Nanobody variants against a RelE/ParE family toxin

The target is a type II toxin-antitoxin system RelE/ParE family toxin from Bacillota.

Target sequence: MRYSVSVSDLAYEQYDKFLDYIYHTLLNPQAADSLMQDFDATIGILGMQAESFGYCKSEHLRKQGFHKIHFKRHRYLFVYRVKQDSVIVEGMYHELQDYENAIG

Starting nanobody sequence: EVQVVESGGGLVQPGGSLRLSCAASGFKSPGDYISYGWYRQAPGNQHERVAIIKGNDGKSYPDSVKGRFTISRDNAKNTGYLQMNSLKSEDTAVYYCAAIDQGGTITFYWGQGTQVTVSS

The two are predicted to dock like this:
Amino acid sequence: MRYSVSVSDLAYEQYDKFLDYIYHTLLNPQAADSLMQDFDATIGILGMQAESFGYCKSEHLRKQGFHKIHFKRHRYLFVYRVKQDSVIVEGMYHELQDYENAIG
Amino acid sequence: EVQVVESGGGLVQPGGSLRLSCAASGFKSPGDYISYGWYRQAPGNQHERVAIIKGNDGKSYPDSVKGRFTISRDNAKNTGYLQMNSLKSEDTAVYYCAAIDQGGTITFYWGQGTQVTVSS
């Protein structure tokens, strides 16, 4: 593995809220477990090849070094930055959110 | 310098057992802030999490290994473990330990992997 991967407090809160919604509102523990697996798999991919994924489209995010990676099974993504041997997952969003305007 | 080193992999027959160990060192946080996850990757596949032990000692497993694999940790030794029973050929993979520092921003540190091969 090439990169350590840090999950920001915001990204973890976003993840936890998505899980809580699926589990407690949609009453779908199978989908919640599947999302947990997809989250962990995506963290693993970043640990090996974070440099392989494209930047966010907006100019100001791109200039600040924000990348995005889509989850394989679910319509979520991480927004992250790479610094030397570290990846910092800055946020987790649903693909339908206006996430590039939500990132500070 | 953070180091994560897996051990305990090898060749085993179907139905056999292996115990993987994950030695973690160099963390800034005390040992009781270090959690563990086990992941595997077979050729041509993405990483799959096969076990995680949370900060409250809650454990989670996917259906593919539930009932056969057991994760544990020993905080005094900074070591995580994965007990794998009733092994099947589809369990063949490189197994990676993630040591997870929860003493601040949650950070995953990975080992280099240990090969597990289940074959007759």

Every structure and outcome here comes from a computed prediction of the interface, not from measurement.

1. What happens when the starting nanobody, our first parent, takes Y to N at position 61 in CDR2 and T to L at position 107 in CDR3? The mutant is predicted to be strongly deleterious, and no reliable complex emerges. Y61 has no stable contact with the toxin, whereas T107 rests against target S6 and hydrogen-bonds to it. Leucine has no hydroxyl to offer, making it the likelier culprit, though the swaps are not tested apart. The parent stays.

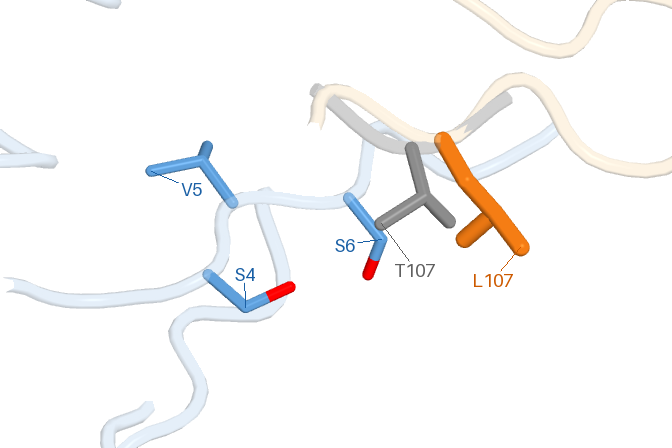
T to L at position 107 near target S4, V5 and S6, with the old side chain gray, the new one orange and target residues blue. Dashes in these pictures mark polar contacts in a single prediction; the description keeps to bonds found in a majority of the models.

2. How about T to L at position 105 and F to Y at position 108, both in CDR3? This pair is predicted to improve binding. T105 only grazes target S6, V7 and S8, while the larger leucine settles against S8. Y108 does what the phenylalanine did, pairing its backbone with target V5 and leaning on I43. The added packing may explain the gain, but either swap could contribute. This mutant becomes the parent.

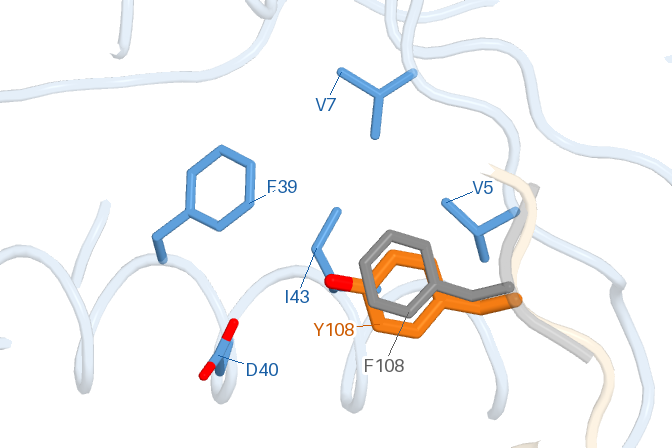
F to Y at position 108, beside target V5, V7, F39, D40 and I43.

3. Suppose CDR3 now receives Q to T at position 102 and L to I at position 105? Binding is predicted to be severely impaired, and the parent is kept. Q102 has no lasting target contact, and L105 lies against target S8. Both replacements branch close to the backbone, which might disturb the loop's shape, but the mutant cannot be placed on the toxin with enough certainty to tell.

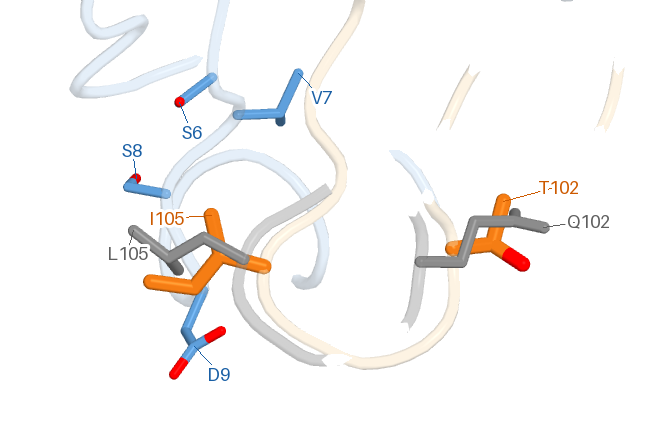
L to I at position 105 and Q to T at position 102, with target S6, V7, S8 and D9.

4. What would you expect from I to V at position 106 with T to Q at position 107? These CDR3 swaps are predicted to be highly deleterious, leaving the binding mode unresolved. In the parent, which we retain, I106 forms a backbone hydrogen bond with target V7 and touches Y12. Valine shortens that hydrophobic reach, and glutamine may be too long to reproduce threonine's bond to target S6.

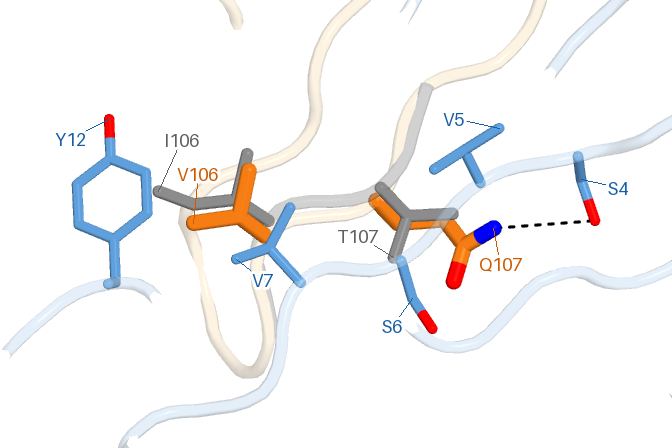
I to V at position 106 and T to Q at position 107, near target S6, V7 and Y12.

5. And L to F at position 105 together with T to V at position 107? The prediction is a large impairment of binding, with no dependable placement, so neither swap is kept. Phenylalanine puts a ring where leucine meets target S8. Valine has nearly the shape of threonine, but carries a methyl in place of the hydroxyl, so its side chain cannot hydrogen-bond to target S6.

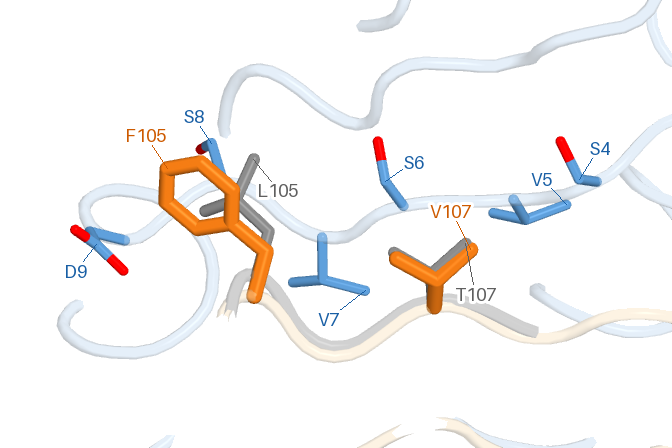
T to V at position 107 and L to F at position 105, alongside target S4 through D9.

6. What does L to F at position 105 do alone? It is predicted to be deleterious, though less so than the preceding pair, and the parent stands. The ring lies against target D9 instead of S8, and an acidic side chain is probably a poor partner for it. Since this mutant differs from the previous one only at position 107, the further damage there points to valine, plausibly through the missing hydroxyl.

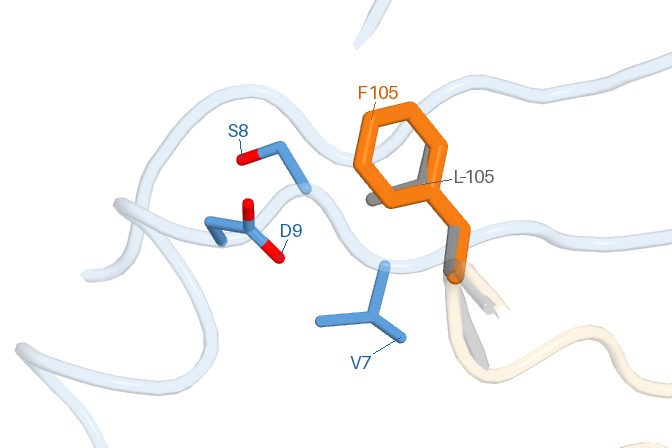
L to F at position 105, next to target V7, S8 and D9.

7. Where do T to V at position 107 and Y to I at position 108 take us? They are predicted to impair binding sharply, and no trustworthy complex results. The parent's T107 bonds to target S6, while its Y108 pairs with V5 and contacts I43. Isoleucine could keep a backbone bond in principle, so the loss of a hydroxyl at 107 and a broad ring at 108 is the more natural explanation. Both swaps are dropped.

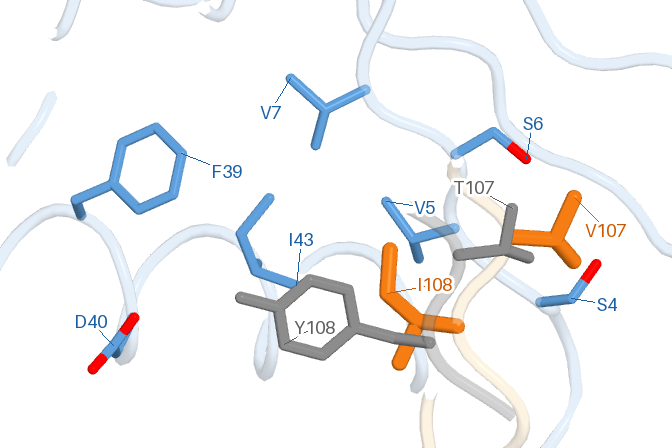
Y to I at position 108 and T to V at position 107, overlaid on the parent's pose near target V5, S6 and I43.

8. What if I to V at position 106 is paired with Y to Q at position 108? The predicted effect is strongly deleterious, and the parent remains. These two residues hold target V7 and V5 through backbone bonds, with their side chains against target Y12 and I43. The mutant's position is uncertain, but a smaller residue at 106 and a flexible, polar one at 108 would probably cover this hydrophobic surface poorly.

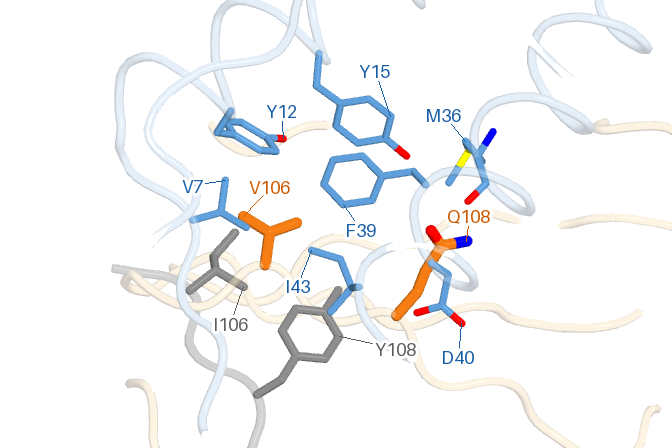
I to V at position 106 and Y to Q at position 108, with target residues including V7, Y12, F39 and I43.

9. How does CDR3 respond to Y to L at position 108 and Y to D at position 109? Predicted binding is greatly impaired, with no clear docking arrangement. Two rings disappear, one from beside target I43 and the other from beside S4. Aspartate also brings a charge that may be costly to shield from water. The blame cannot be divided between them, and we keep the parent.

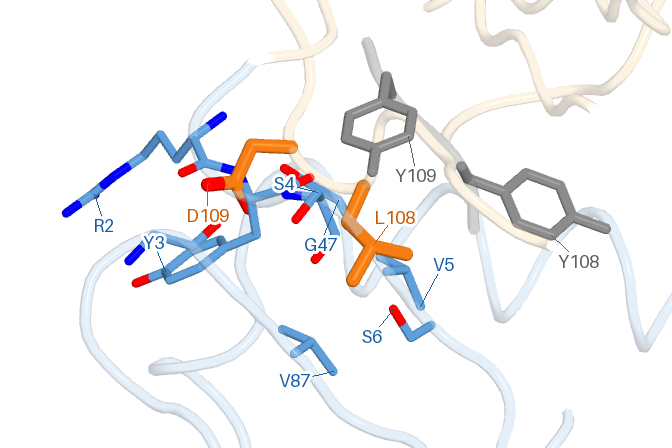
Y to L at position 108 and Y to D at position 109, superimposed on the parent's pose near target Y3, S4, V5 and S6.

10. What about Y to W at position 108 by itself? This swap is predicted to be beneficial. The backbone bond to target V5 and the contact with I43 persist, and the larger indole also reaches V7 and F39. It seems to fill more of the hydrophobic space between the toxin's strand and helix. In the nanobody framework, Q46 gains a hydrogen bond to target D38, and both Q46 and H47 now meet target A41. W108 is carried forward.

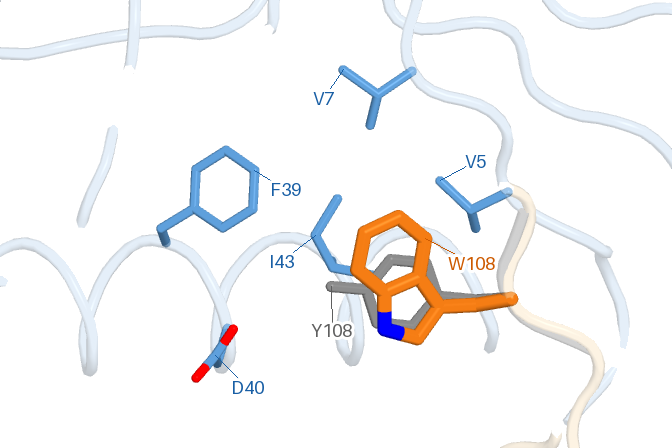
Y to W at position 108, among target V5, V7, F39, D40 and I43.

11. From this parent, what follows from W to F at position 108 and Y to N at position 109? The mutant is predicted to be severely deleterious and has no convincing fit, so it is set aside. Phenylalanine offers less surface than tryptophan to target V7, F39 and I43, yet the starting design accommodates it. That casts suspicion on removing the Y109 ring from target S4, without proving the case.

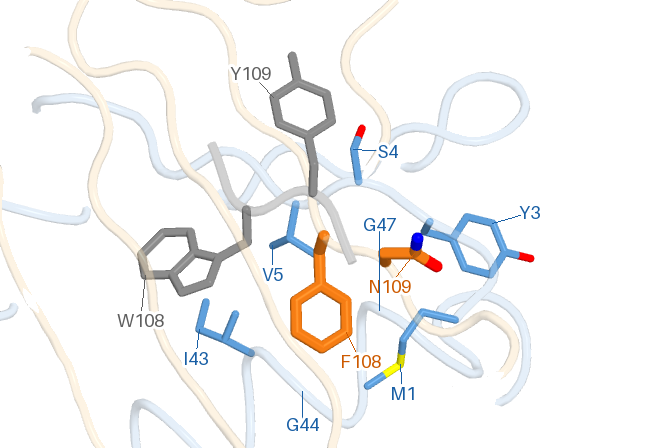
W to F at position 108 and Y to N at position 109, laid over the parent's pose near target S4, V5 and I43.

12. How do I to W at position 106 and T to V at position 107 fare? They are predicted to impair binding heavily, and the parent is unchanged. No credible structure is available to explain why. A bulky indole might crowd the place where I106 pairs with the backbone of target V7, and valine again removes the hydroxyl facing target S6, which could be damaging enough alone.

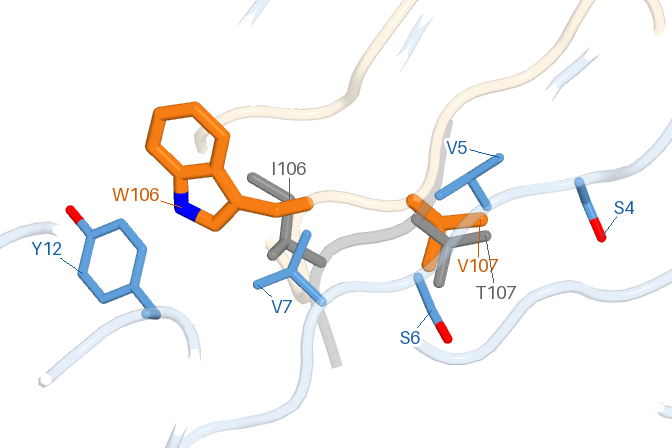
I to W at position 106 and T to V at position 107, beside target S6, V7 and Y12.

13. What comes of combining Q to T at position 102, L to T at position 105 and W to Y at position 108? The trio is predicted to be strongly deleterious, although a complex is still modelled. T105 merely brushes target S6, V7 and S8, and Y108 keeps target V5 and I43 but gives up V7 and F39. Position 102 makes no consistent contact either way. The contacts alone cannot say whether thinner packing or an indirect effect of T102 is responsible. The parent stays.

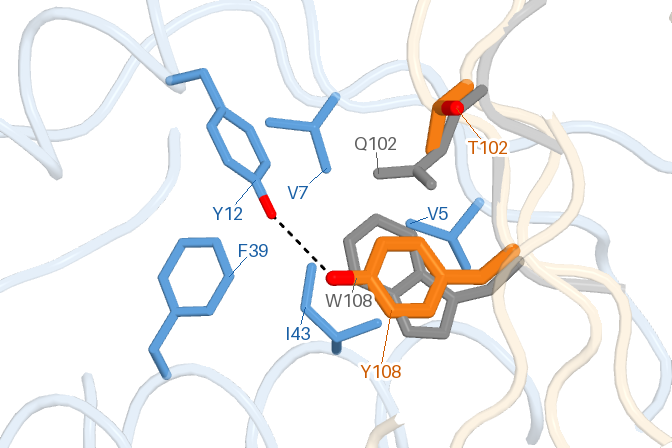
W to Y at position 108 and Q to T at position 102, with target V5, V7, Y12, F39 and I43.

14. What is the effect of L to D at position 105 with Y to F at position 109? A large impairment of binding is predicted, with the nanobody's placement left in doubt. Aspartate replaces leucine's contact on target S8 with a negative charge near target D9, which might repel it. Phenylalanine retains the ring that faces target S4 and looks the milder change, though it is not tested alone. Neither swap is adopted.

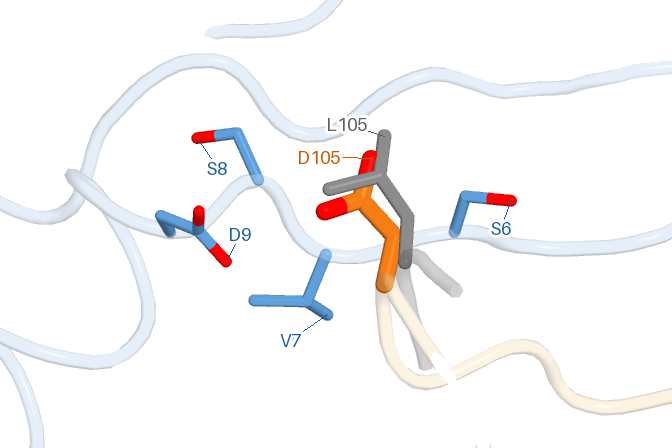
L to D at position 105, near target S6, V7, S8 and D9.

15. Suppose K to I at position 59, in CDR2, accompanies L to T at position 105 and W to Y at position 108? This mutant is predicted to improve binding and becomes the parent. T105 only skims target S6, V7 and D9. Y108 loses tryptophan's reach to target V7 and F39, but keeps V5 and I43 and adds a hydrogen bond to D40. Framework Y39 gains a bond to the backbone of target D40 and a contact with G44, while framework Q46 trades its bond to target D38 and its packing against A41 and K72 for a bond to K72. Mutant 13 shares the swaps at 105 and 108, so the difference lies in gaining I59, keeping Q102, or both. Position 59 has no steady hold on the toxin before or after, suggesting an indirect effect on how the nanobody sits.

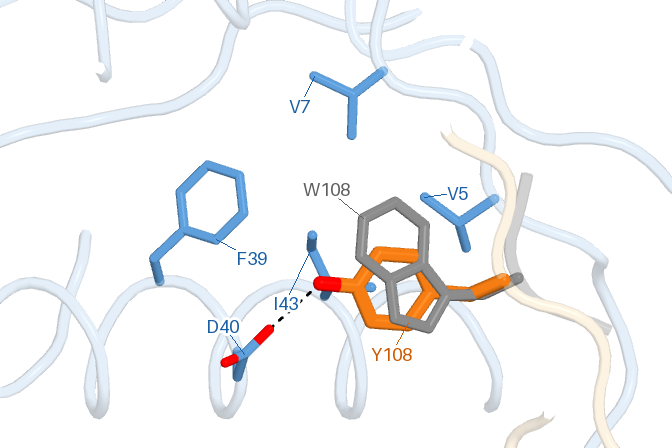
W to Y at position 108, beside target V5, V7, F39, D40 and I43.

16. What about G to P at position 31 in CDR1 and S to R at position 60 in CDR2? The pair is predicted to be highly deleterious, so the parent is retained. Position 31 has no stable contact in either form, and position 60 shifts a glancing touch from target Q37 to M36. Framework Y39 loses its bond to the backbone of target D40, and framework R49 leaves target Q37 for a salt bridge with D40, while the nanobody's Q46 gains packing against target K72. Proline's rigidity or arginine's bulk may drive this rearrangement, and the new contacts apparently do not compensate.

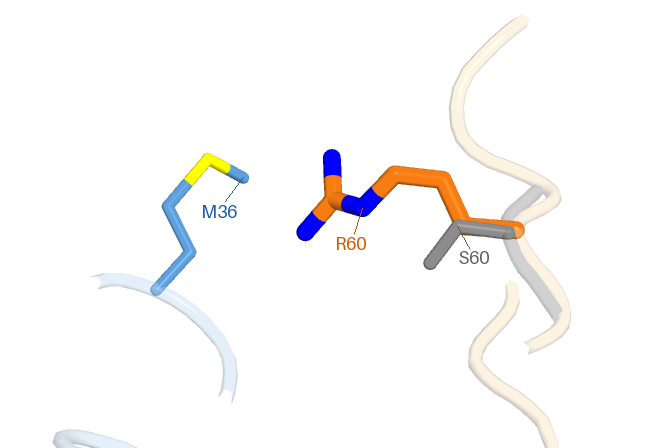
S to R at position 60 near target M36, with the parent overlaid on the mutant's pose.

The best design overall is mutant 15, which has a confidently modelled interface and is predicted to bind far better than the start. It differs from the start only by K to I at position 59 and F to Y at position 108.

Its sequence is: EVQVVESGGGLVQPGGSLRLSCAASGFKSPGDYISYGWYRQAPGNQHERVAIIKGNDGISYPDSVKGRFTISRDNAKNTGYLQMNSLKSEDTAVYYCAAIDQGGTITYYWGQGTQVTVSS

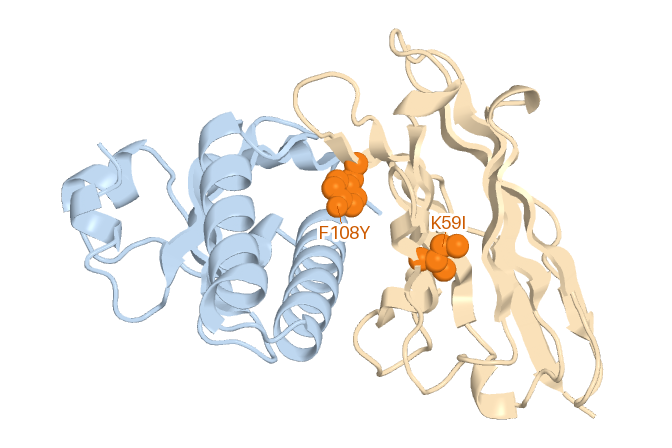
The whole final complex, with the target pale blue, the binder pale orange and side chains that differ from the start as orange spheres.

So what does this target want from a binder? The predictions favor a CDR3 that runs along the toxin's N-terminal strand, with binder positions 106 and 108 pairing backbone to backbone with target V7 and V5. They favor isoleucine at 106 near target Y12, threonine at 107 to bond with S6, and tyrosine at 109 against S4. Position 108 suits an aromatic ring against target I43: tryptophan adds hydrophobic reach, while tyrosine can bond to D40. Position 105 accepts leucine or threonine, depending on the other swaps.

The favored model also engages the toxin's helix, with binder Y39, I52 and K54 gathered around target D40, R49 bonding to target Q37 and H47 against target G44. Binder W110 bridges the strand and helix, Y96 covers target M1 and M48, and Q46 bonds to target K72. These binder positions are never varied, so their roles rest on modelled contacts alone.

The predictions disfavor losing the hydroxyl at 107 and placing phenylalanine at 105. With less certainty, because the swaps come in combinations, they also disfavor nonaromatic residues at 108 or 109, resizing I106, aspartate at 105, threonine at 102, and proline at 31 with arginine at 60. Even positions with little direct contact deserve care, since changing them can shift predicted binding substantially.